The binder, an antibody Fv, covers one face of a helix and the neighbouring C-terminal stretch of its target, a 4a-hydroxytetrahydrobiopterin dehydratase from Candidatus Kaiserbacteria (the sequence may be just one domain). The structures here are predictions, and every statement about binding is inferred from them, with nothing measured.

Target sequence: MKNDWIEVDNTLQKTFALSDFKEALAFTNMVGEIAERLQHHPDICIKDFNKVSIATSTHEEGNIITTKDRDLVDAIDNLNIS

Starting binder: VH: QVQLKQSDAELVKPGASVKISCKASGYTSIFYVWHWVKQKPEQGLDWIGYIFPAVPFTKYNEKFKDKVTLTADKSSSTASMHLNSLTSEDSAVYFCKRAEKKKFYWGQGTTLTVSS VL: DILMTQSHKFMSTSVGDRVSITCKASQDIDNKVAWYQQKPGRSPKVLIYSASNRETGVPDRFTGSGSGTDFTLTISNVQSEDLTDYFCQQVSLFPLTFGVGTKLELK

Backbone model:
Amino acid sequence: MKNDWIEVDNTLQKTFALSDFKEALAFTNMVGEIAERLQHHPDICIKDFNKVSIATSTHEEGNIITTKDRDLVDAIDNLNIS
Amino acid sequence: QVQLKQSDAELVKPGASVKISCKASGYTSIFYVWHWVKQKPEQGLDWIGYIFPAVPFTKYNEKFKDKVTLTADKSSSTASMHLNSLTSEDSAVYFCKRAEKKKFYWGQGTTLTVSS
Amino acid sequence: DILMTQSHKFMSTSVGDRVSITCKASQDIDNKVAWYQQKPGRSPKVLIYSASNRETGVPDRFTGSGSGTDFTLTISNVQSEDLTDYFCQQVSLFPLTFGVGTKLELK
């Protein structure tokens, strides 16, 4: 649960800390490719130089969390697992 | 479901270059990263780096950035690691690995022996 | 770089015993640790991820605990097949780093 995705305002949200701005951009591009493949697109924000905040919900279902959001979150988390 | 198959063991001379490959079979996605790990006898494991094929994007451990080049072929689900200017210090078993949906897959390892 | 220290390179035990293998990170890594088992001539196998989550197919006798800097892999009711090598790995900050390993041996 710690440093995991949290539910805020019917969205799943997580902030990822990268080592610098270039790494944050690279991570953002990776998330973008996943989102495009899944055809489910989150909000992605680079903040504070090296932070990437991601928020996802399903707008066509009334702005709630669905399996589309959970599949996206799982795929994004796989980028960090060794 | 997913299997990672690595290329065969290599015996090479100092100064040469080598390519070690890792092919995924089963249902797999290009949106997961390929990690590479070096294991010398009695010395444990060193993380070499990863490649994310879709962008592509690579990240190297600084210890290996001048030794290793990572590539990937999305159409064949194959990642490759190129090692240059080989010395006896490069003799090791090299592993590829992937994590997909919280499942963890390792290749069987490729033994590289650098000898005169 | 984050140093992962396994203080015991070798540990002796008997079948049926309970043994704890420790790993200390040089800085706070929250729960970003994995534990691996490796048998001779084989590739590593993930036992535990995120400090305490058991990978599918891993027997209940393997338990991970800890957070921050101090992590423990506990094997209850040690079996003969458990007498092999165990590594921790941090996945918090690049470069990813491993402990040097602990070899569990028959007493």

H: and L: mark the binder's heavy and light chains, and residues without a prefix belong to the target. Numbering runs sequentially along each chain. Each step mutates the reference, meaning the best design so far, and is compared with it.

## Step 1: H:F52L

H:Phe52, in CDR-H2, rests against Met30 and Glu33 on the helix and Leu79 near the C-terminus. Following H:F52L, the complex shows impaired predicted binding, and the starting design stays the reference. The variant has no reliable pose from which to read contacts. Leucine is hydrophobic too, but it probably lacks the reach and flat face needed to span this patch.

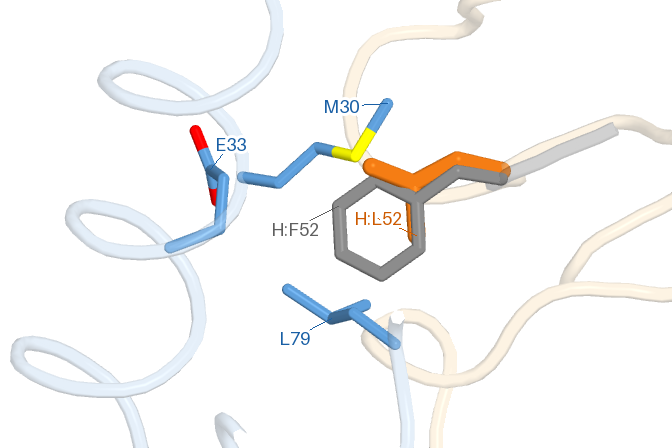
H:F52L laid onto the earlier design's pose, with the old side chain in gray, the new one in orange, and the target's Met30, Glu33 and Leu79 in blue. Only one of the repeated predictions is pictured each time, with dashes for its possible hydrogen bonds; a bond that most other predictions lack is treated as absent in the text.

## Step 2: L:N31T

L:Asn31, in CDR-L1, only grazes Lys2. The L:N31T variant is predicted to keep its affinity, and the reference stands. Threonine makes no consistent contact, and hydrogen bonds from H:Lys97 to the Ser82 backbone and from L:Asp30 to Asn3 disappear. That suggests neither this position nor those bonds contribute much.

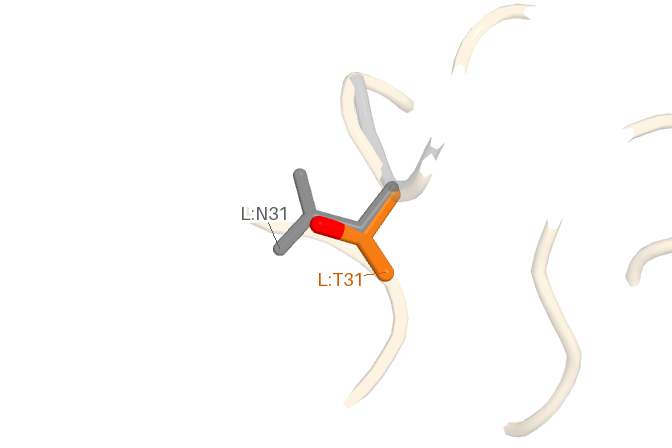
L:N31T with the old binder laid onto the new pose, and no target residue near enough to draw.

## Step 3: H:F52D

This mutation puts a carboxylate where the H:Phe52 ring meets Met30, Glu33 and Leu79. Once H:F52D is in the sequence, expected affinity is lower, so phenylalanine stays. The model cannot place the variant with confidence. Aspartate would give up the nonpolar surface and bring a negative charge near Glu33, both plausible costs.

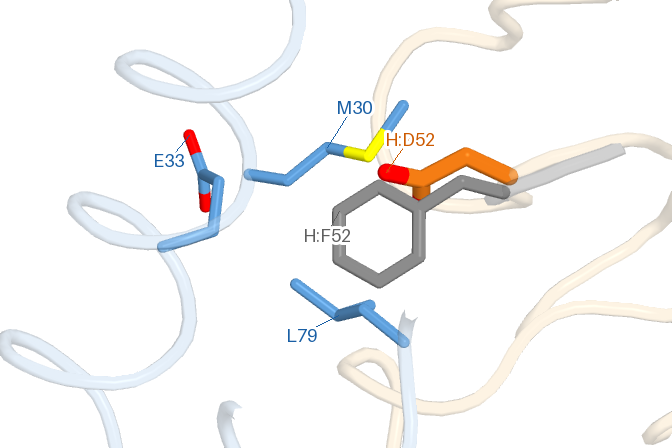
H:F52D laid onto the earlier design's pose, beside Met30, Glu33 and Leu79.

## Step 4: H:F52P

Proline now replaces the same ring over Met30, Glu33 and Leu79. The H:F52P variant's modelled grip is looser than before, and the mutation is dropped. Its pose is again uncertain. Proline may distort the loop, but the simplest reading of all the substitutions so far at this position is that the patch needs a broad aromatic side chain.

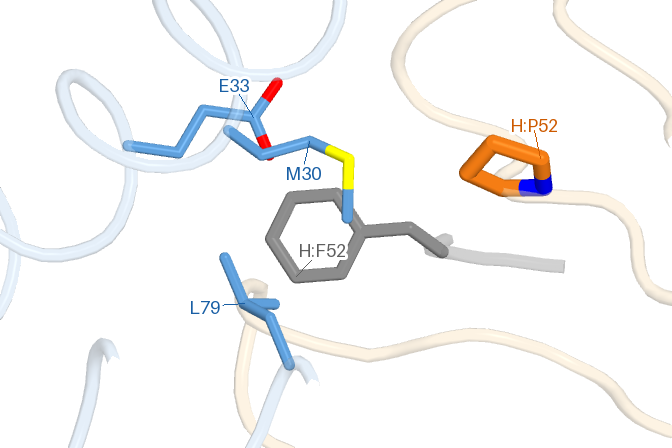
H:F52P with Met30, Glu33 and Leu79.

## Step 5: H:Y50L

H:Tyr50, also in CDR-H2, lies against Met30. Following H:Y50L, predicted binding is essentially unchanged, and the reference keeps tyrosine. Leucine has no stable contact with the target. The H:Lys101 backbone bond to Asn78 goes, as do the L:Asp30 bond to Asn3 and the packing of L:Val91 on Ser82, while L:Asp30 ends up near the like-charged Asp4. The contacts don't explain why this costs so little.

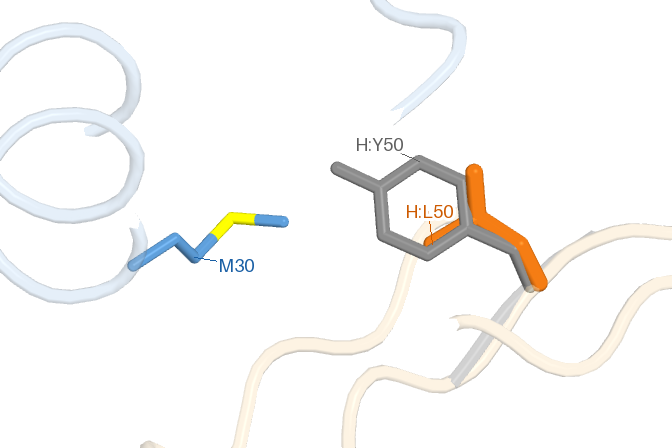
H:Y50L with Met30.

## Step 6: H:Y50R

Here arginine takes the place of H:Tyr50 next to Met30. The H:Y50R variant loses affinity in the prediction and is set aside. No dependable pose emerges. Since leucine is tolerated, losing the ring is unlikely to be the whole story. More probably, a charged group is hard to accommodate beside this nonpolar surface.

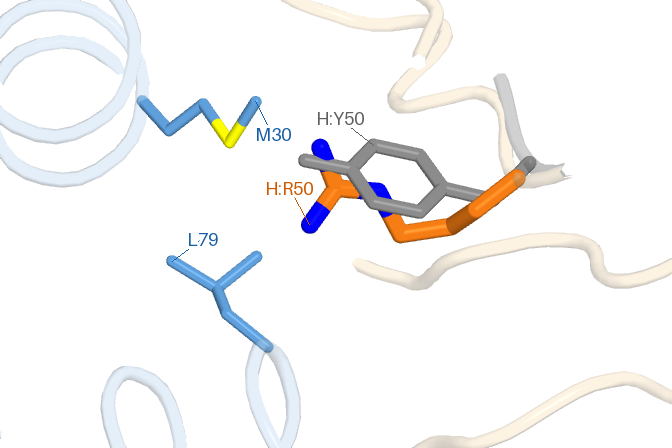
H:Y50R laid onto the earlier design's pose, beside Met30 and Leu79.

## Step 7: H:A99N

H:Ala99, in CDR-H3, makes only glancing contact with Asn78. With H:A99N in the sequence, computed affinity is higher, and this variant becomes the reference. Asparagine also just brushes Asn78, and the H:Lys97 bond to Ser82 and L:Asp30 bond to Asn3 are lost, so these contacts don't account for the gain. An amide could suit the exposed backbone of the target's tail, but that is only a guess from this pose.

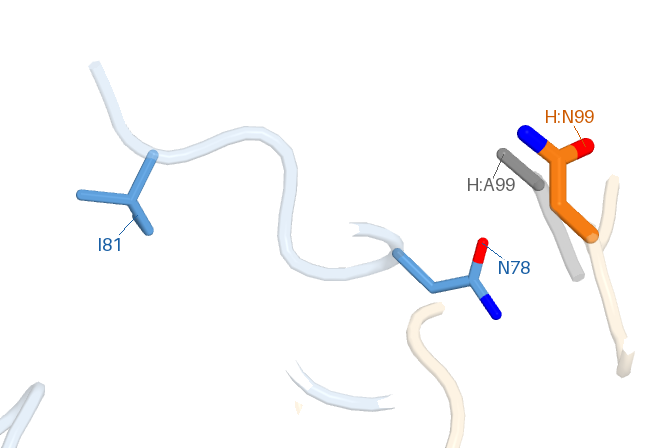
H:A99N with Asn78 and Ile81.

## Step 8: H:Y50V

In the current reference, H:Tyr50 sits against Ile81. The H:Y50V variant's predicted grip is far looser than before, so the reference holds. There is no trustworthy pose to inspect. Valine is shorter than leucine and branches next to the backbone, so it may leave a gap that leucine partly fills. The two are tested on different references, though, which limits the comparison.

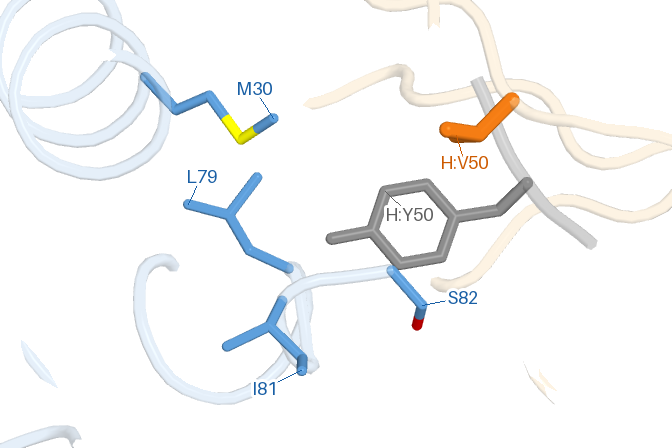
H:Y50V with Met30, Leu79, Ile81 and Ser82.

## Step 9: H:F57Y

H:Phe57, in CDR-H2, covers Ala26 and Met30 on the helix. Following H:F57Y, the complex shows about the same predicted binding, and the mutation is not adopted. Tyrosine covers the same residues, but the pose shifts. H:Val33 now meets Ile81, L:Leu93 meets Ser19 and L:Phe94 meets Glu23, while H:Val55 leaves Asn29. The ring seems to do the same job either way, with no net benefit from the rearrangement.

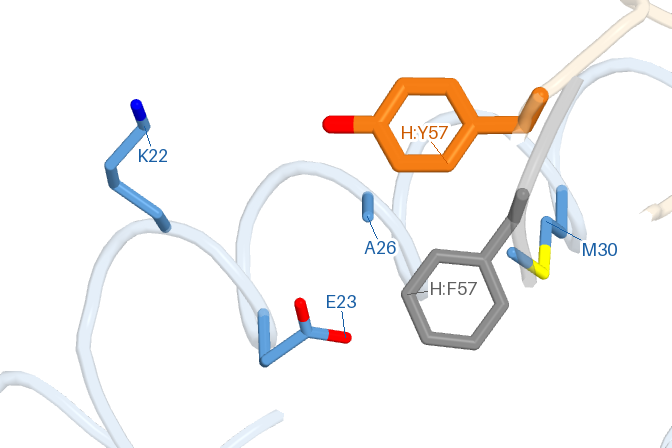
H:F57Y with Lys22, Glu23, Ala26 and Met30.

## Step 10: H:Y50G and L:F94L

Both original rings touch the target's tail: H:Tyr50 at Ile81, and L:Phe94, in CDR-L3, at Asn80 and Ile81. The H:Y50G, L:F94L variant is predicted to lose affinity, and neither mutation is kept. Its placement is unreliable. Removing so much bulk around Ile81 probably leaves that residue poorly covered. The valine result makes glycine a suspect, but this step cannot separate the two mutations.

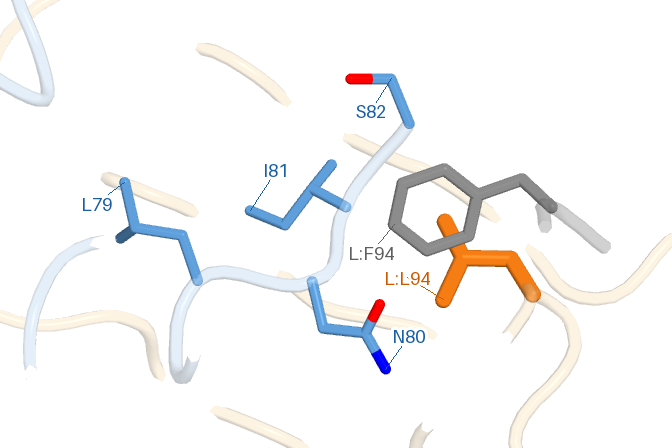
L:F94L with Leu79, Asn80, Ile81 and Ser82.

## Step 11: H:T28D

H:Thr28, in CDR-H1, has no regular contact with the target. Once H:T28D is in place, expected affinity is higher, and the reference now carries it along with H:A99N. Aspartate just reaches Arg37, and H:Val33 picks up packing against Ile81. Opposite charges attract without close packing, so a carboxylate near Arg37 is a reasonable explanation despite the light contact.

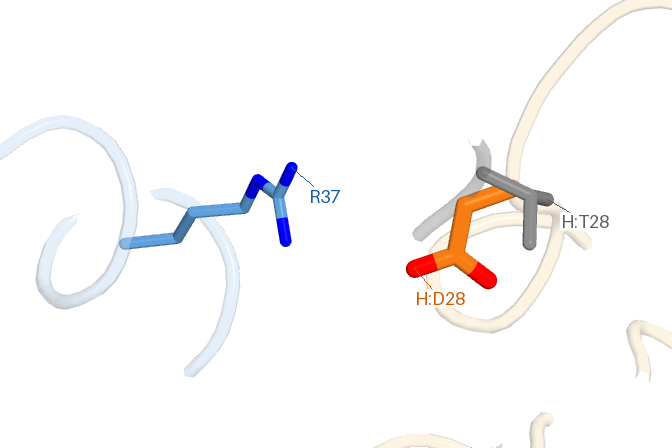
H:T28D with Arg37.

## Step 12: H:V33I

H:Val33, in CDR-H1, nestles against Leu79 and Ile81. The H:V33I variant's modelled grip is no tighter or looser than before, so valine stays. Isoleucine keeps those contacts and extends to Met30, and H:Glu100 gains a backbone hydrogen bond to Asn80. There appears to be room for another carbon, but valine may already supply the packing that matters.

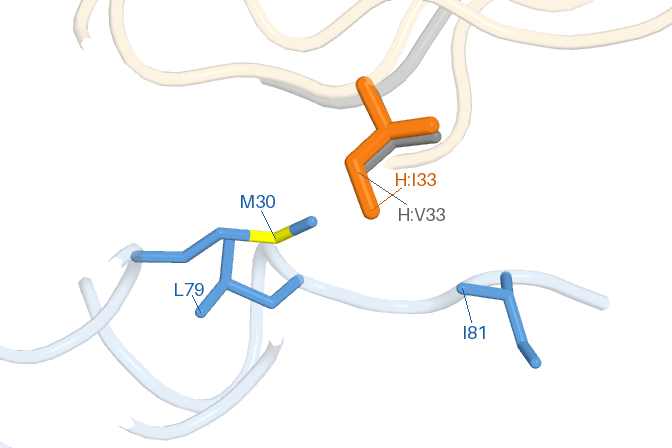
H:V33I with Met30, Leu79 and Ile81.

## Step 13: H:Y32S

Next door, H:Tyr32 leans on Asn78. Following H:Y32S, predicted binding is impaired, and the reference is unchanged. Serine makes no lasting contact, and the packing of H:Val33 on Ile81 and H:Asn99 on Asn80 is lost too. The tyrosine ring probably helps seat the whole C-terminal stretch, a job serine is too small for.

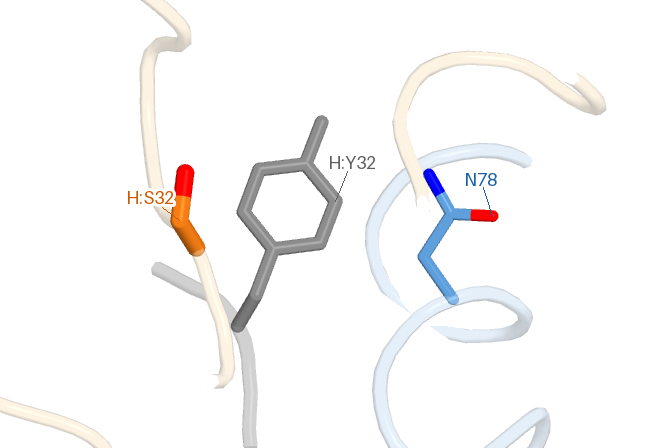
H:Y32S with Asn78.

## Step 14: H:V55L

H:Val55, in CDR-H2, touches Asn29. The H:V55L variant gains predicted affinity and takes over as the reference. Leucine contacts Met30 and Glu33 as well as Asn29. Elsewhere, H:Glu100 forms a backbone hydrogen bond to Asn80, and H:Lys101 makes a salt bridge with Asp77. The longer side chain likely helps by extending the cover over the helix beside H:Phe52, though the distant contacts may contribute.

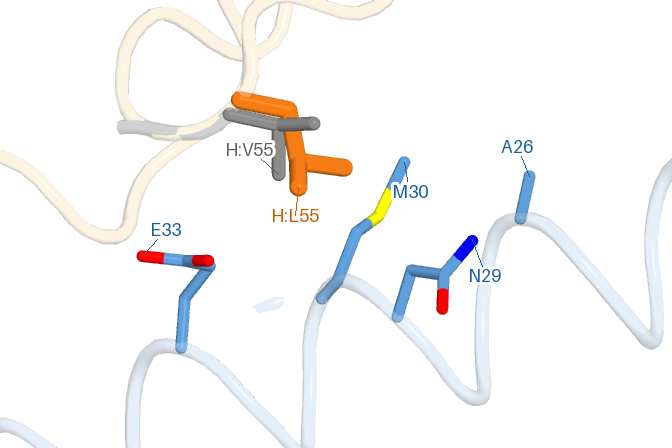
H:V55L with Ala26, Asn29, Met30 and Glu33.

## Step 15: H:F31Y and H:F57Y

H:Phe31, in CDR-H1, lies across Glu33, Ile34 and Arg37, while H:Phe57 covers Ala26 and Met30. With H:F31Y and H:F57Y in the sequence, computed affinity is higher, and both enter the reference. Each tyrosine retains its predecessor's packing, and H:Tyr57 adds a hydrogen bond to Glu23. H:Glu100 also settles against Asn78, and L:Phe94 gains a backbone hydrogen bond to Ser19.

Hydroxyls plausibly suit these spots, where nonpolar surface borders charged residues. Neither mutation can claim the gain, however. H:F57Y alone is neutral in step 9, but on a different reference, and H:F31Y has no separate test.

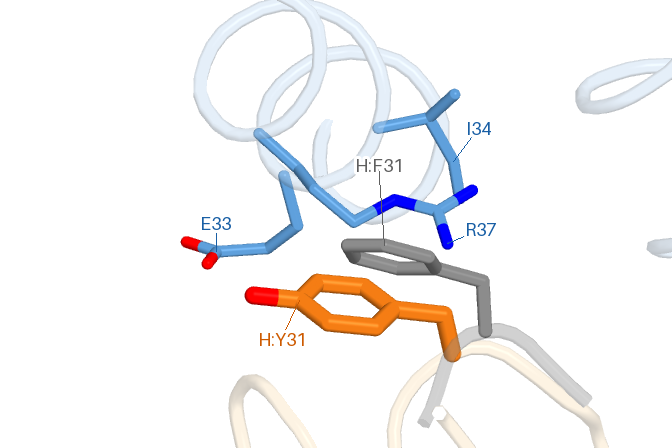
H:F31Y with Glu33, Ile34 and Arg37.

## Step 16: H:Y31P and L:D30N

H:Tyr31 spans Glu33, Ile34 and Arg37, whereas L:Asp30, in CDR-L1, now has no consistent partner. The H:Y31P, L:D30N variant's predicted grip is looser than before, and both mutations are discarded. Proline touches the same residues, and L:Asn30 skims Lys2 and Asn3, but the pose moves. H:Asp28 gains a backbone hydrogen bond to Arg37, and H:Ile30 meets Arg37 and Leu38. Meanwhile H:Val33 loses Ile81, and the hydrogen bonds from H:His35 to the Ile81 backbone and from H:Tyr50 to Glu23 break.

The binder seems to trade central contacts for ones at the end of the helix. A small, rigid proline could cause that, but the two mutations are not tested apart.

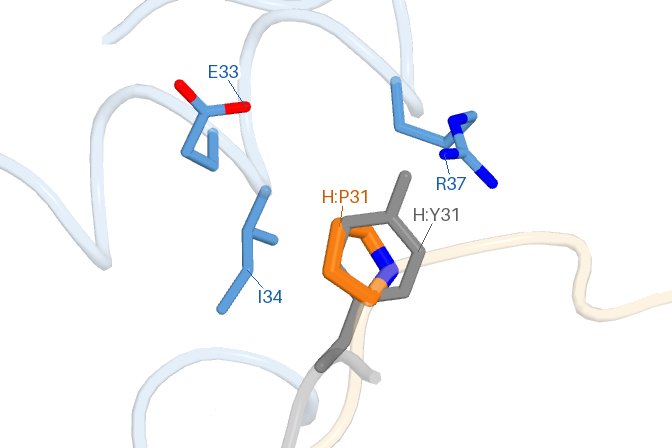
H:Y31P with Glu33, Ile34 and Arg37.

## Step 17: L:S50R

L:Ser50, in CDR-L2, makes no sustained contact with the target. Following L:S50R, the complex shows effectively unchanged predicted binding, and serine is retained. Arginine finds no partner either, and the only addition is H:Asp28 resting against Arg37. This position probably lies outside the working interface.

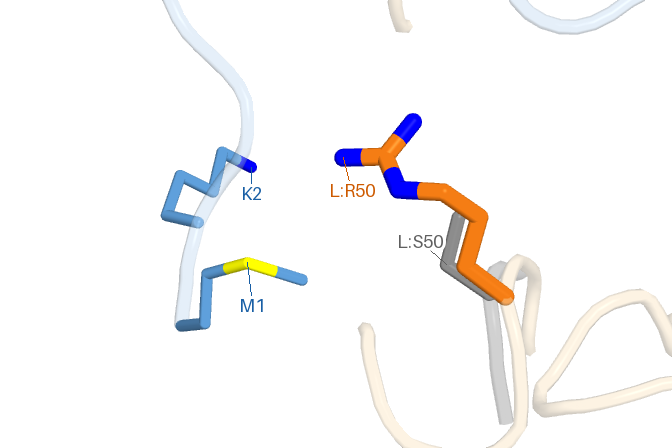
L:S50R with Met1 and Lys2.

## The resulting design and the target's preferences

The best design overall comes from step 15 and carries H:T28D, H:F31Y, H:V55L, H:F57Y and H:A99N. It is predicted to bind far better than the starting design, with a confidently modelled interface.

Final binder: VH: QVQLKQSDAELVKPGASVKISCKASGYDSIYYVWHWVKQKPEQGLDWIGYIFPALPYTKYNEKFKDKVTLTADKSSSTASMHLNSLTSEDSAVYFCKRNEKKKFYWGQGTTLTVSS VL: DILMTQSHKFMSTSVGDRVSITCKASQDIDNKVAWYQQKPGRSPKVLIYSASNRETGVPDRFTGSGSGTDFTLTISNVQSEDLTDYFCQQVSLFPLTFGVGTKLELK

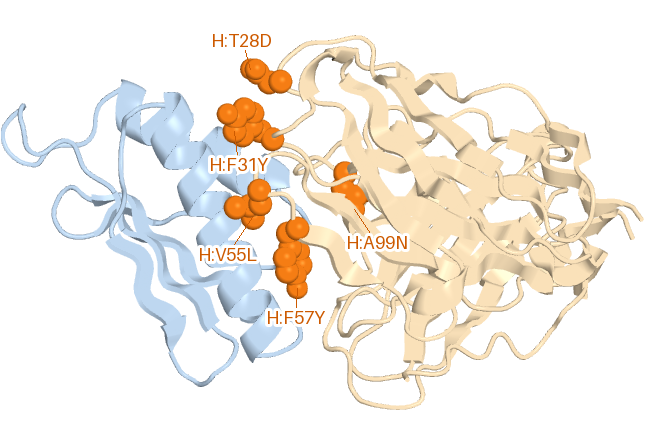
The whole final complex, with the target in pale blue, the binder in pale orange, and side chains that differ from the start as orange spheres.

The predictions favor broad, mostly aromatic cover over the nonpolar surface formed by Ala26, Met30, Ile34, Leu79 and Ile81. Keep phenylalanine at H:52, leucine at H:55 and a bulky, uncharged residue at H:50, where the final tyrosine touches Met30 and hydrogen-bonds to Glu23. Valine or isoleucine serves at H:33, and the tyrosines at H:31 and H:57 are favored as a pair.

Around the rim, the final model matches charges: H:Asp28 with Arg37, H:Lys59 with Glu23 and H:Lys101 with Asp77. Of these, only the aspartate is tested by mutation. The C-terminal stretch appears to want a ring at H:32 against Asn78, plus hydrogen-bond partners for its backbone. In the final model, H:Asn99 bonds to the backbone of Asn80 and Ser82, and H:His35 to that of Ile81. CDR-L3 completes the footprint at Ser19, Glu23 and Ser82.

The predictions argue against shrinking H:Phe52 or H:Tyr32, putting aspartate at H:52, or using arginine or a very short side chain at H:50. Proline at H:31 is suspect, and the mutations tried at L:31 and L:50, facing the target's N-terminus, bring no predicted benefit.